Scientist: The target is a DUF551 domain-containing protein from Morganellaceae: MKGLNFKNQTDRGEHLMQGTNWVKCSDQYPDNCEFILFCAGGKTRAGWMLTLGGEFYDIKSGKWFDETEVSHWCDLPLPPMPEGE

The starting design is a 69-residue minibinder: SREAAEEFFRRVDDRRLREIRERSQREIRRIEAQIEEASGGERELLEEIAEALREFRRRLTEYLDRRLD

Modelled complex:
Amino acid sequence: MKGLNFKNQTDRGEHLMQGTNWVKCSDQYPDNCEFILFCAGGKTRAGWMLTLGGEFYDIKSGKWFDETEVSHWCDLPLPPMPEGE
Amino acid sequence: SREAAEEFFRRVDDRRLREIRERSQREIRRIEAQIEEASGGERELLEEIAEALREFRRRLTEYLDRRLD
């Protein structure tokens, strides 16, 4: 059974990404050698994306994920869009 | 781990590794700036990412030093 649950609790990773628009891998891949956040294995991870077939490397765990294991990605957070600015 | 980082380095050519080293330095600076504004769980997560990226960059620098000649 594939774990396709990429929705983590919103209290850590997704809260950090407030104001960030997650991108589906089916819509667009990250650029070559980009440092990104991505959802794989039920967790939000940080790491590098390689152009060699959409391989994602989680720098903390040292694990590799291919595009079938990664549902979404985004750049590192920019400052949130100002709703009260 | 050390083994996982070396596998990354072996999969990526040296030109791209130099690009990754430059990017990692910029990303660390971006994350450190965001840490100053963050608190609670967000700050803790950002600190974990920055620490991991600093270590990754250090290993990458050592790897490139041994290969550049």

How does it sit?

Colleague: All structures and binding effects here are computed predictions, not experimental findings. Binder F8, I20, I49, L53 and F56 cover a hydrophobic patch that includes target F35, W48, Y57 and I59. Around it, binder R11, R23 and E48 form salt bridges with target E55, E34 and K60, respectively. This is our template until a design improves on it.

Scientist: Binder I20 touches target C33 and W48. Is it true that I20V binds more poorly?

Colleague: No, predicted binding is comparable, so the template stays. Valine keeps both contacts, suggesting that isoleucine's extra carbon adds little.

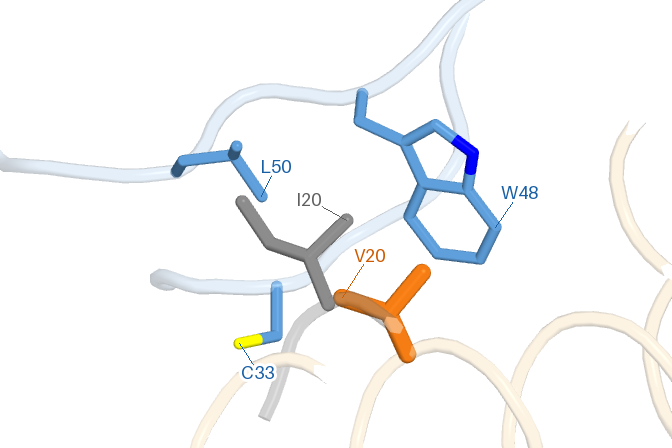
I20V near target C33, W48 and L50, with the old side chain gray, the new one orange and target residues blue. Only one of the repeated predictions is pictured each time, with dashes for its possible hydrogen bonds; the description keeps to bonds found in a majority of the models.

Scientist: Binder R23 also touches target W48, and binder E27 meets target F35. Would I20M/R23Y/E27Q tighten or loosen the grip?

Colleague: Neither, in the prediction. M20 touches only target W48, Y23 lies against target E34, F35 and W48, and Q27 makes little contact. New packing may offset the lost salt bridge.

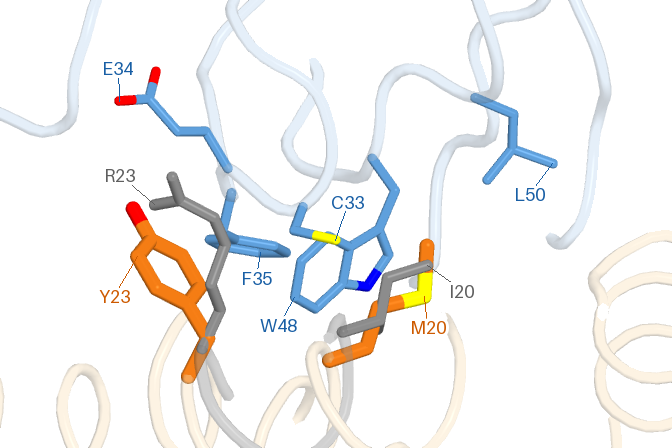
R23Y and I20M near target C33, E34, F35 and W48.

Scientist: Binder F8 and F56 both contact target W48 and Y57, while E48 pairs with target K60. How would F8M/E48D/F56L fare?

Colleague: Worse than the template, the predictions say. No reliable pose emerges, so blaming the missing aromatic rings is only a guess.

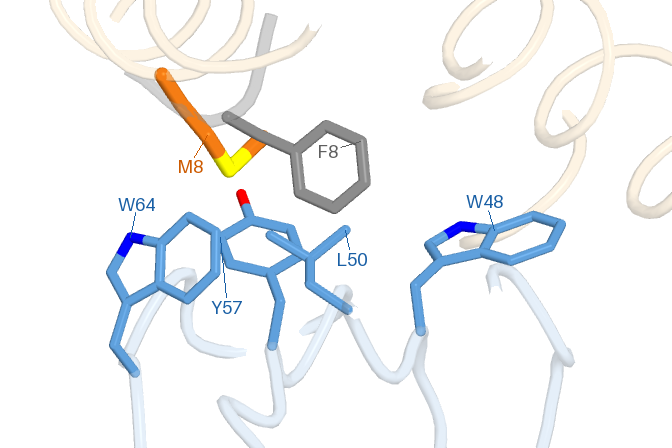
F8M laid onto the template's pose, near target W48, L50, Y57 and W64.

Scientist: Weaker or stronger: E27S alone, at the binder position facing target F35?

Colleague: Much stronger by prediction, and it becomes the template. Serine still touches target F35, which binder I31 now reaches too. Binder R23 leaves target W48 and adds a salt bridge to target D31, while binder R30 gains one to target E34. Removing a negative charge may free these arginines for the target's acids. Small size may matter too, since neutral glutamine brings no gain, albeit alongside other mutations.

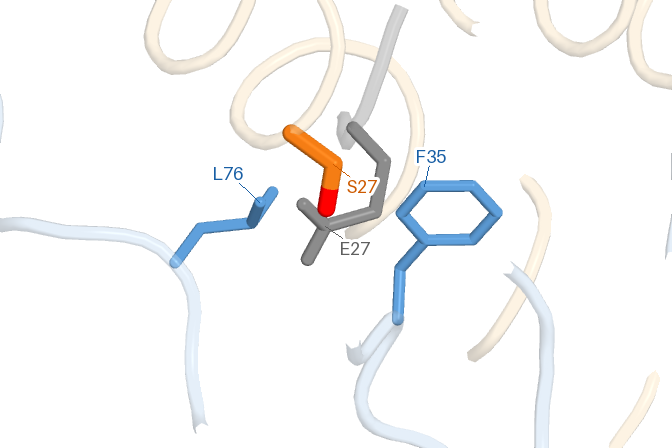
E27S near target F35 and L76.

Scientist: Binder A4 touches target Y57 and G62, while F8 and L53 flank target W48. How's binding affected by A4M/F8Y/L53M?

Colleague: Very negatively, as modelled. The binder has no dependable placement, so contacts cannot identify the cause.

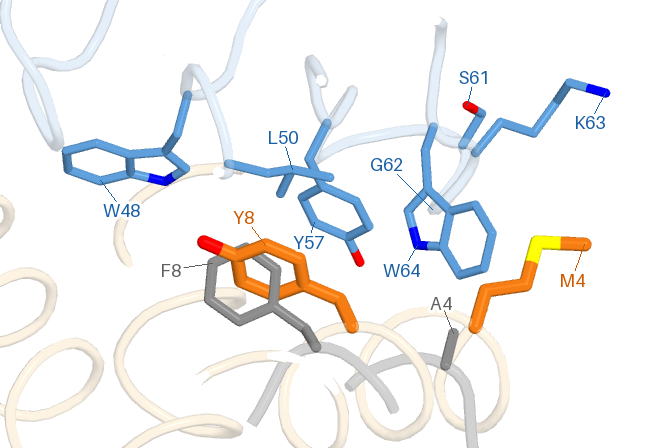
F8Y and A4M near target W48, Y57, G62 and W64.

Scientist: Binder E7 grazes target W64, L45 grazes target T44 and K60, and R59 has no lasting contact. Does E7R/L45Y/R59L gain or lose affinity?

Colleague: It loses a great deal of predicted affinity. Its pose is uncertain, and those faint original contacts don't explain the drop.

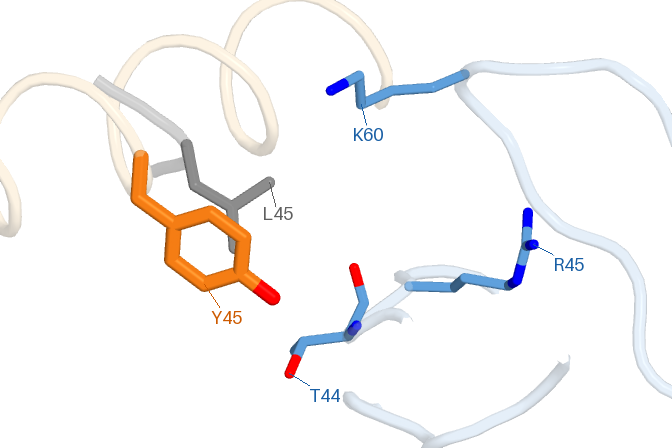
L45Y laid onto the template's pose, near target T44, R45 and K60.

Scientist: Binder A50 has no stable contact with the target. Does A50L bind more poorly?

Colleague: No, computed binding is similar, and the template stays. Leucine finds no partner either, which may explain the tolerance, although binder R30 loses its bridge to target E34.

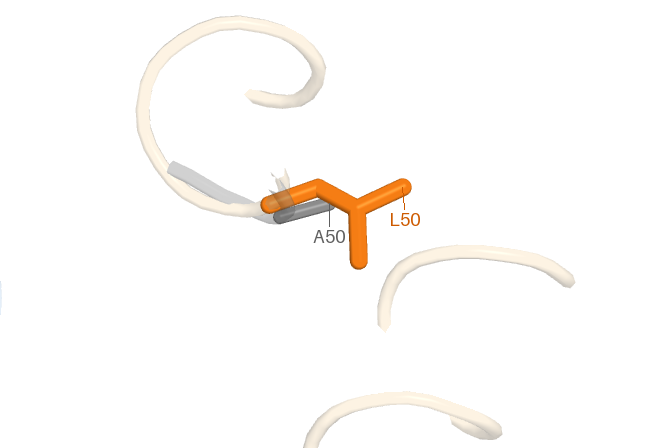
A50L with the old binder laid onto the new pose and no target residue close enough to draw.

Scientist: Binder R11 pairs with target E55 and rests on target W64. Would R11Y tighten or loosen the grip?

Colleague: Loosen it, by prediction. Tyrosine meets target L52 instead, the binder shifts, and its L53 leaves target I59. A neutral ring apparently cannot replace the charged anchor.

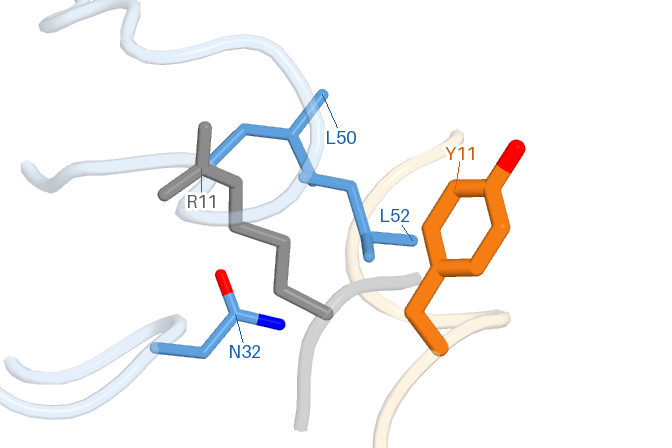
R11Y near target N32, L50 and L52, with the old binder laid onto the new pose.

Scientist: Binder F8 nestles among target W48, L50, Y57 and W64, E7 skims target W64, and E19 touches target C33. How would E7W/F8I/E19F fare?

Colleague: It is expected to do far worse. In a shifted pose, I8 reaches target C33 but loses Y57 and W64, and neither new aromatic residue finds a steady partner. Branched isoleucine may fill the phenyl ring's space poorly.

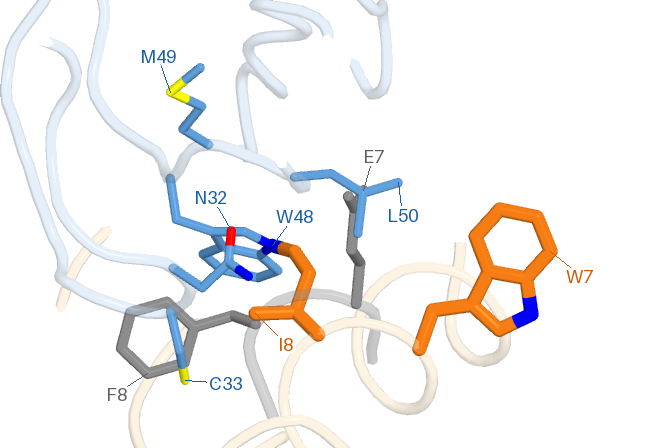
F8I and E7W near target C33, W48 and L50, with the old binder laid onto the new pose.

Scientist: Binder I20 contacts target C33 and W48, R23 bridges target D31 and E34, and L45 is peripheral. Weaker or stronger: I20W/R23H/L45N?

Colleague: Far weaker, as computed, with no settled pose. Tryptophan may crowd the interface, and histidine lacks arginine's reach and dependable charge.

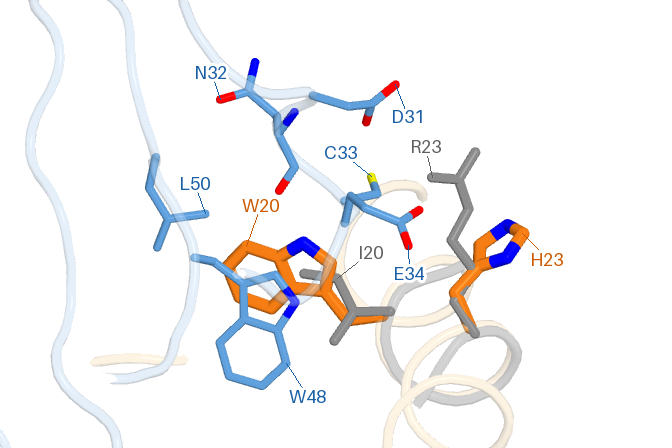
R23H and I20W laid onto the template's pose, near target D31, C33, E34 and W48.

Scientist: How's binding affected by F8W alone, replacing the ring amid target W48, L50, Y57 and W64?

Colleague: Predicted binding falls sharply. Tryptophan trades target Y57 and W64 for C33 and M49, the binder moves, and its R11 leaves target W64. The larger ring probably doesn't fit the original site.

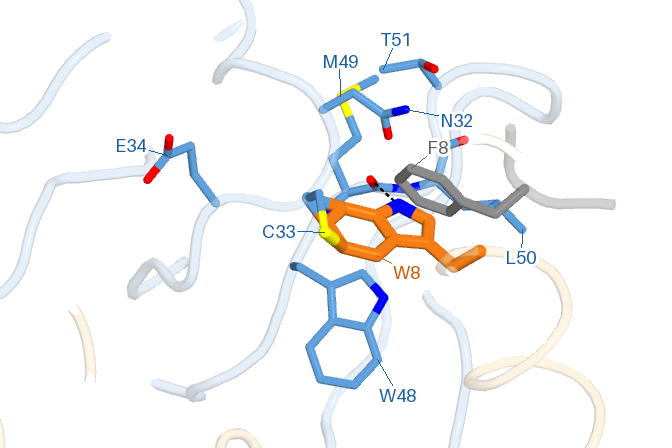
F8W near target C33, W48, M49 and L50.

Scientist: Binder E19 touches target C33, R30 bridges target E34, and L53 contacts target F35, W48 and I59. Does E19Y/R30S/L53I gain or lose affinity?

Colleague: It loses heavily in the prediction and has no trustworthy pose. Serine cannot keep the salt bridge, and isoleucine's branching may disturb central packing, but neither effect is isolated.

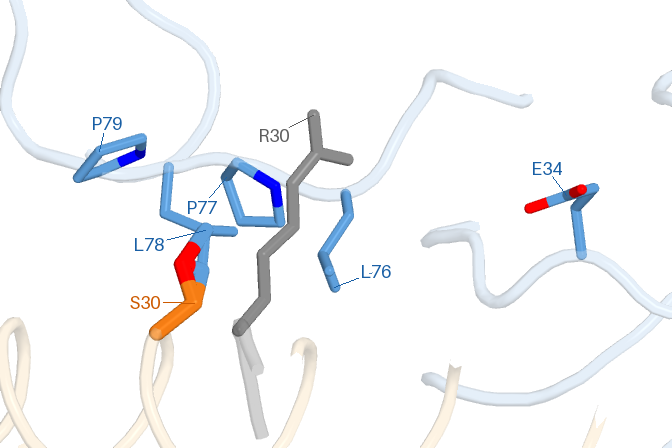
R30S near target E34, L76 and P79.

Scientist: Binder I49 sits on target F35 and A46, E19 meets target C33, and A50 lacks a partner. Is E19I/I49V/A50L a poorer binder?

Colleague: No, modelled binding is comparable, so the template stays. I19 keeps target C33, while V49 keeps both partners and adds target K60. Preserved packing probably explains the tolerance.

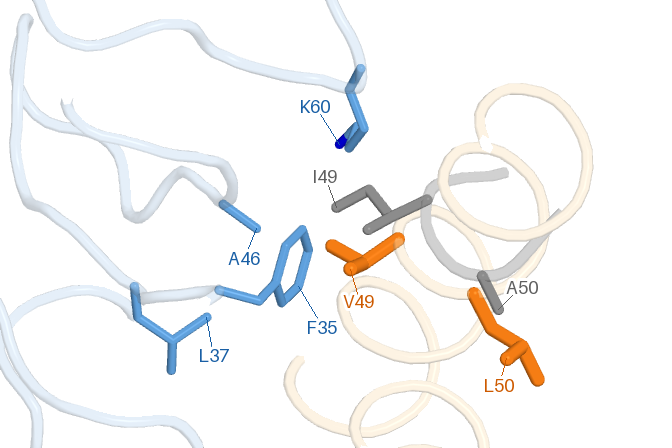
I49V and A50L near target F35, L37, A46 and K60.

Scientist: Binder F8 and I20 share target W48, and I31 touches target F35 and L76. Would F8Y/I20L/I31Q tighten or loosen the grip?

Colleague: Loosen it greatly, by prediction, leaving the pose unresolved. Tyrosine's hydroxyl and glutamine's amide may be costly to bury against hydrophobic surfaces.

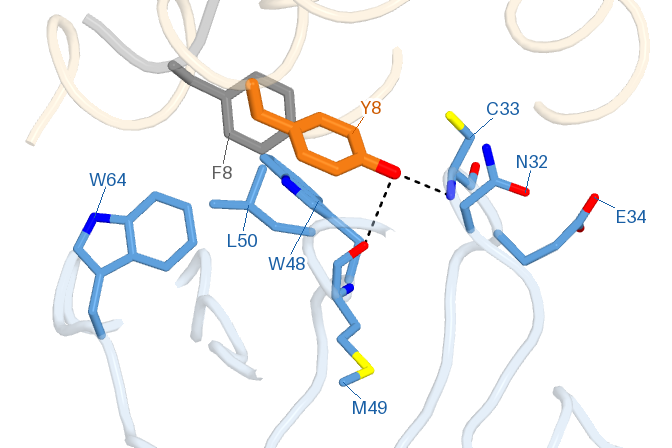
F8Y near target C33, W48, L50 and W64.

Scientist: Binder R30 contacts target E34, L76 and P79, E48 pairs with target K60, and E7 brushes target W64. How would E7I/R30F/E48D fare?

Colleague: Far worse, as modelled. D48 keeps its bridge, I7 has no steady partner, and F30 retains only target P79. The binder shifts, and its R11 loses target E55 and W64. Losing R30's charge may help unseat it.

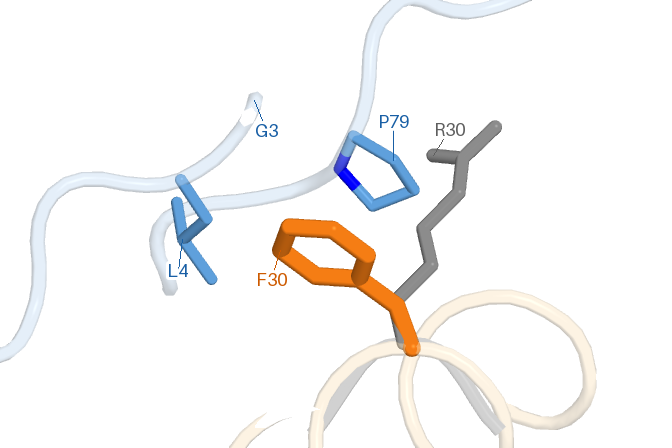
R30F near target G3, L4 and P79, with the old binder laid onto the new pose.

Scientist: Binder E7 grazes target W64, R23 bridges target D31 and E34, and A33 touches target P80. Weaker or stronger: E7R/R23N/A33R?

Colleague: Weaker, as computed. R7 gains a bridge to target E55, but N23 only hydrogen-bonds to target C33's backbone, and R33 just skims target P79. Binder R30 also loses target E34. The lost bridges likely outweigh the new one.

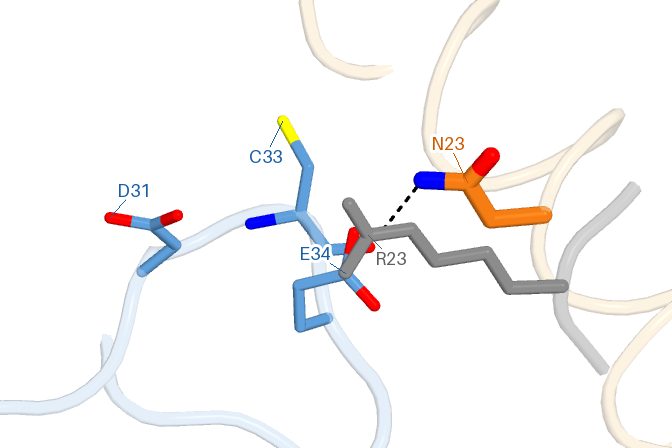
R23N near target D31, C33 and E34.

Scientist: Binder R30 bridges target E34, while L53 and F56 both cover target W48 and I59. How's binding affected by R30A/L53M/F56Y?

Colleague: It is predicted to suffer badly, with no clear pose. Removing a salt bridge while reshaping the hydrophobic center may be too disruptive.

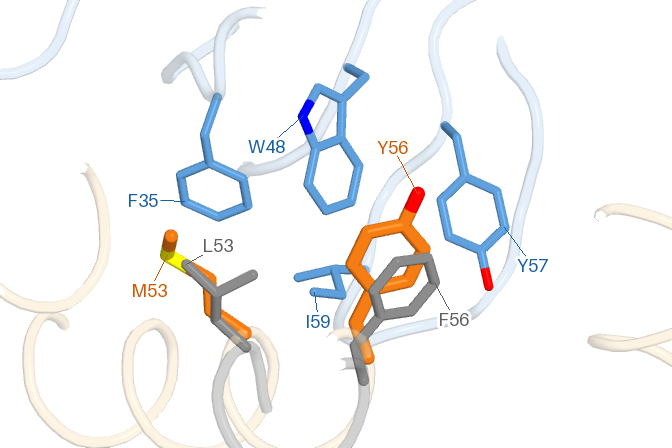
F56Y and L53M laid onto the template's pose, near target F35, W48, Y57 and I59.

Scientist: Binder A4 touches target Y57 and G62, A52 touches target I59, and E22 has no regular partner. Does A4F/E22R/A52L gain or lose affinity?

Colleague: It gains predicted affinity and becomes the template. F4 now meets target I59, L52 covers target I59 and K60, and R22 stays unengaged. Binder E7 also packs against target W64 and hydrogen-bonds to it. Fuller burial of target I59 is a plausible reason, though no single mutation can take the credit.

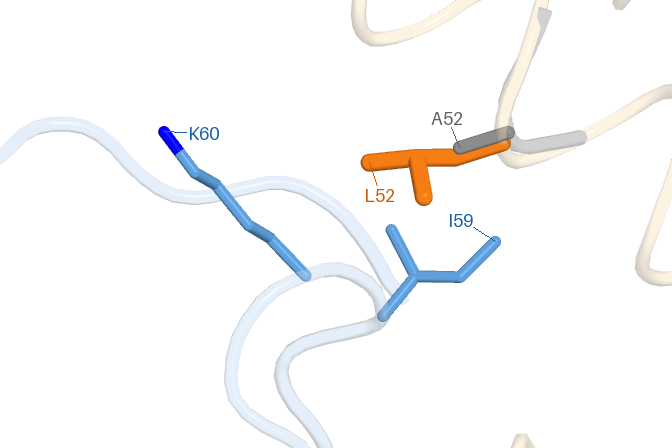
A52L near target I59 and K60, with the old binder laid onto the new pose.

Scientist: Which design is best overall?

Colleague: A4F/E22R/E27S/A52L, which has a confidently modelled interface and is predicted to bind far better than the start: SREFAEEFFRRVDDRRLREIRRRSQRSIRRIEAQIEEASGGERELLEEIAELLREFRRRLTEYLDRRLD

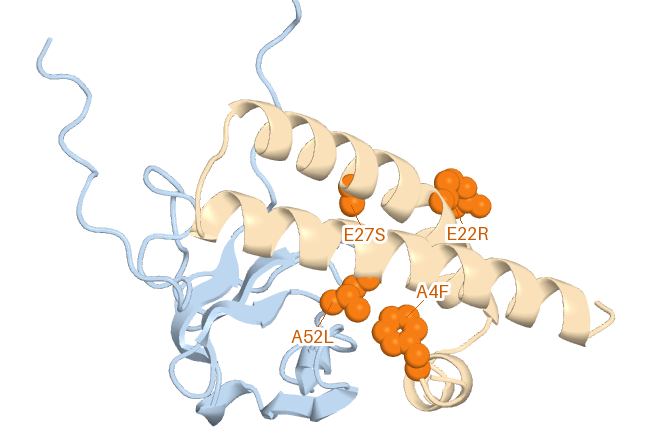
The final complex, with the target pale blue, the binder pale orange and side chains that differ from the start as orange spheres.

Scientist: What does this target want from a binder?

Colleague: The predictions favor a hydrophobic center with charged edges. Binder F8 fits against target W48, Y57 and W64, while binder I20, I31, I49, L53 and F56 cover the surface around target F35, W48 and I59. Valine is tolerated at binder positions 20 and 49. At the edges, binder R11, R23 and R30 meet target acids, and binder E48 meets target K60.

They also favor small, neutral serine at binder position 27 and, as part of a joint change, larger hydrophobic residues at 4 and 52. They disfavor enlarging F8 to tryptophan or exchanging R11 for tyrosine. Every design replacing binder F8, R30, L53 or F56 fares worse, so those are best preserved, although most of that evidence comes from combined mutations.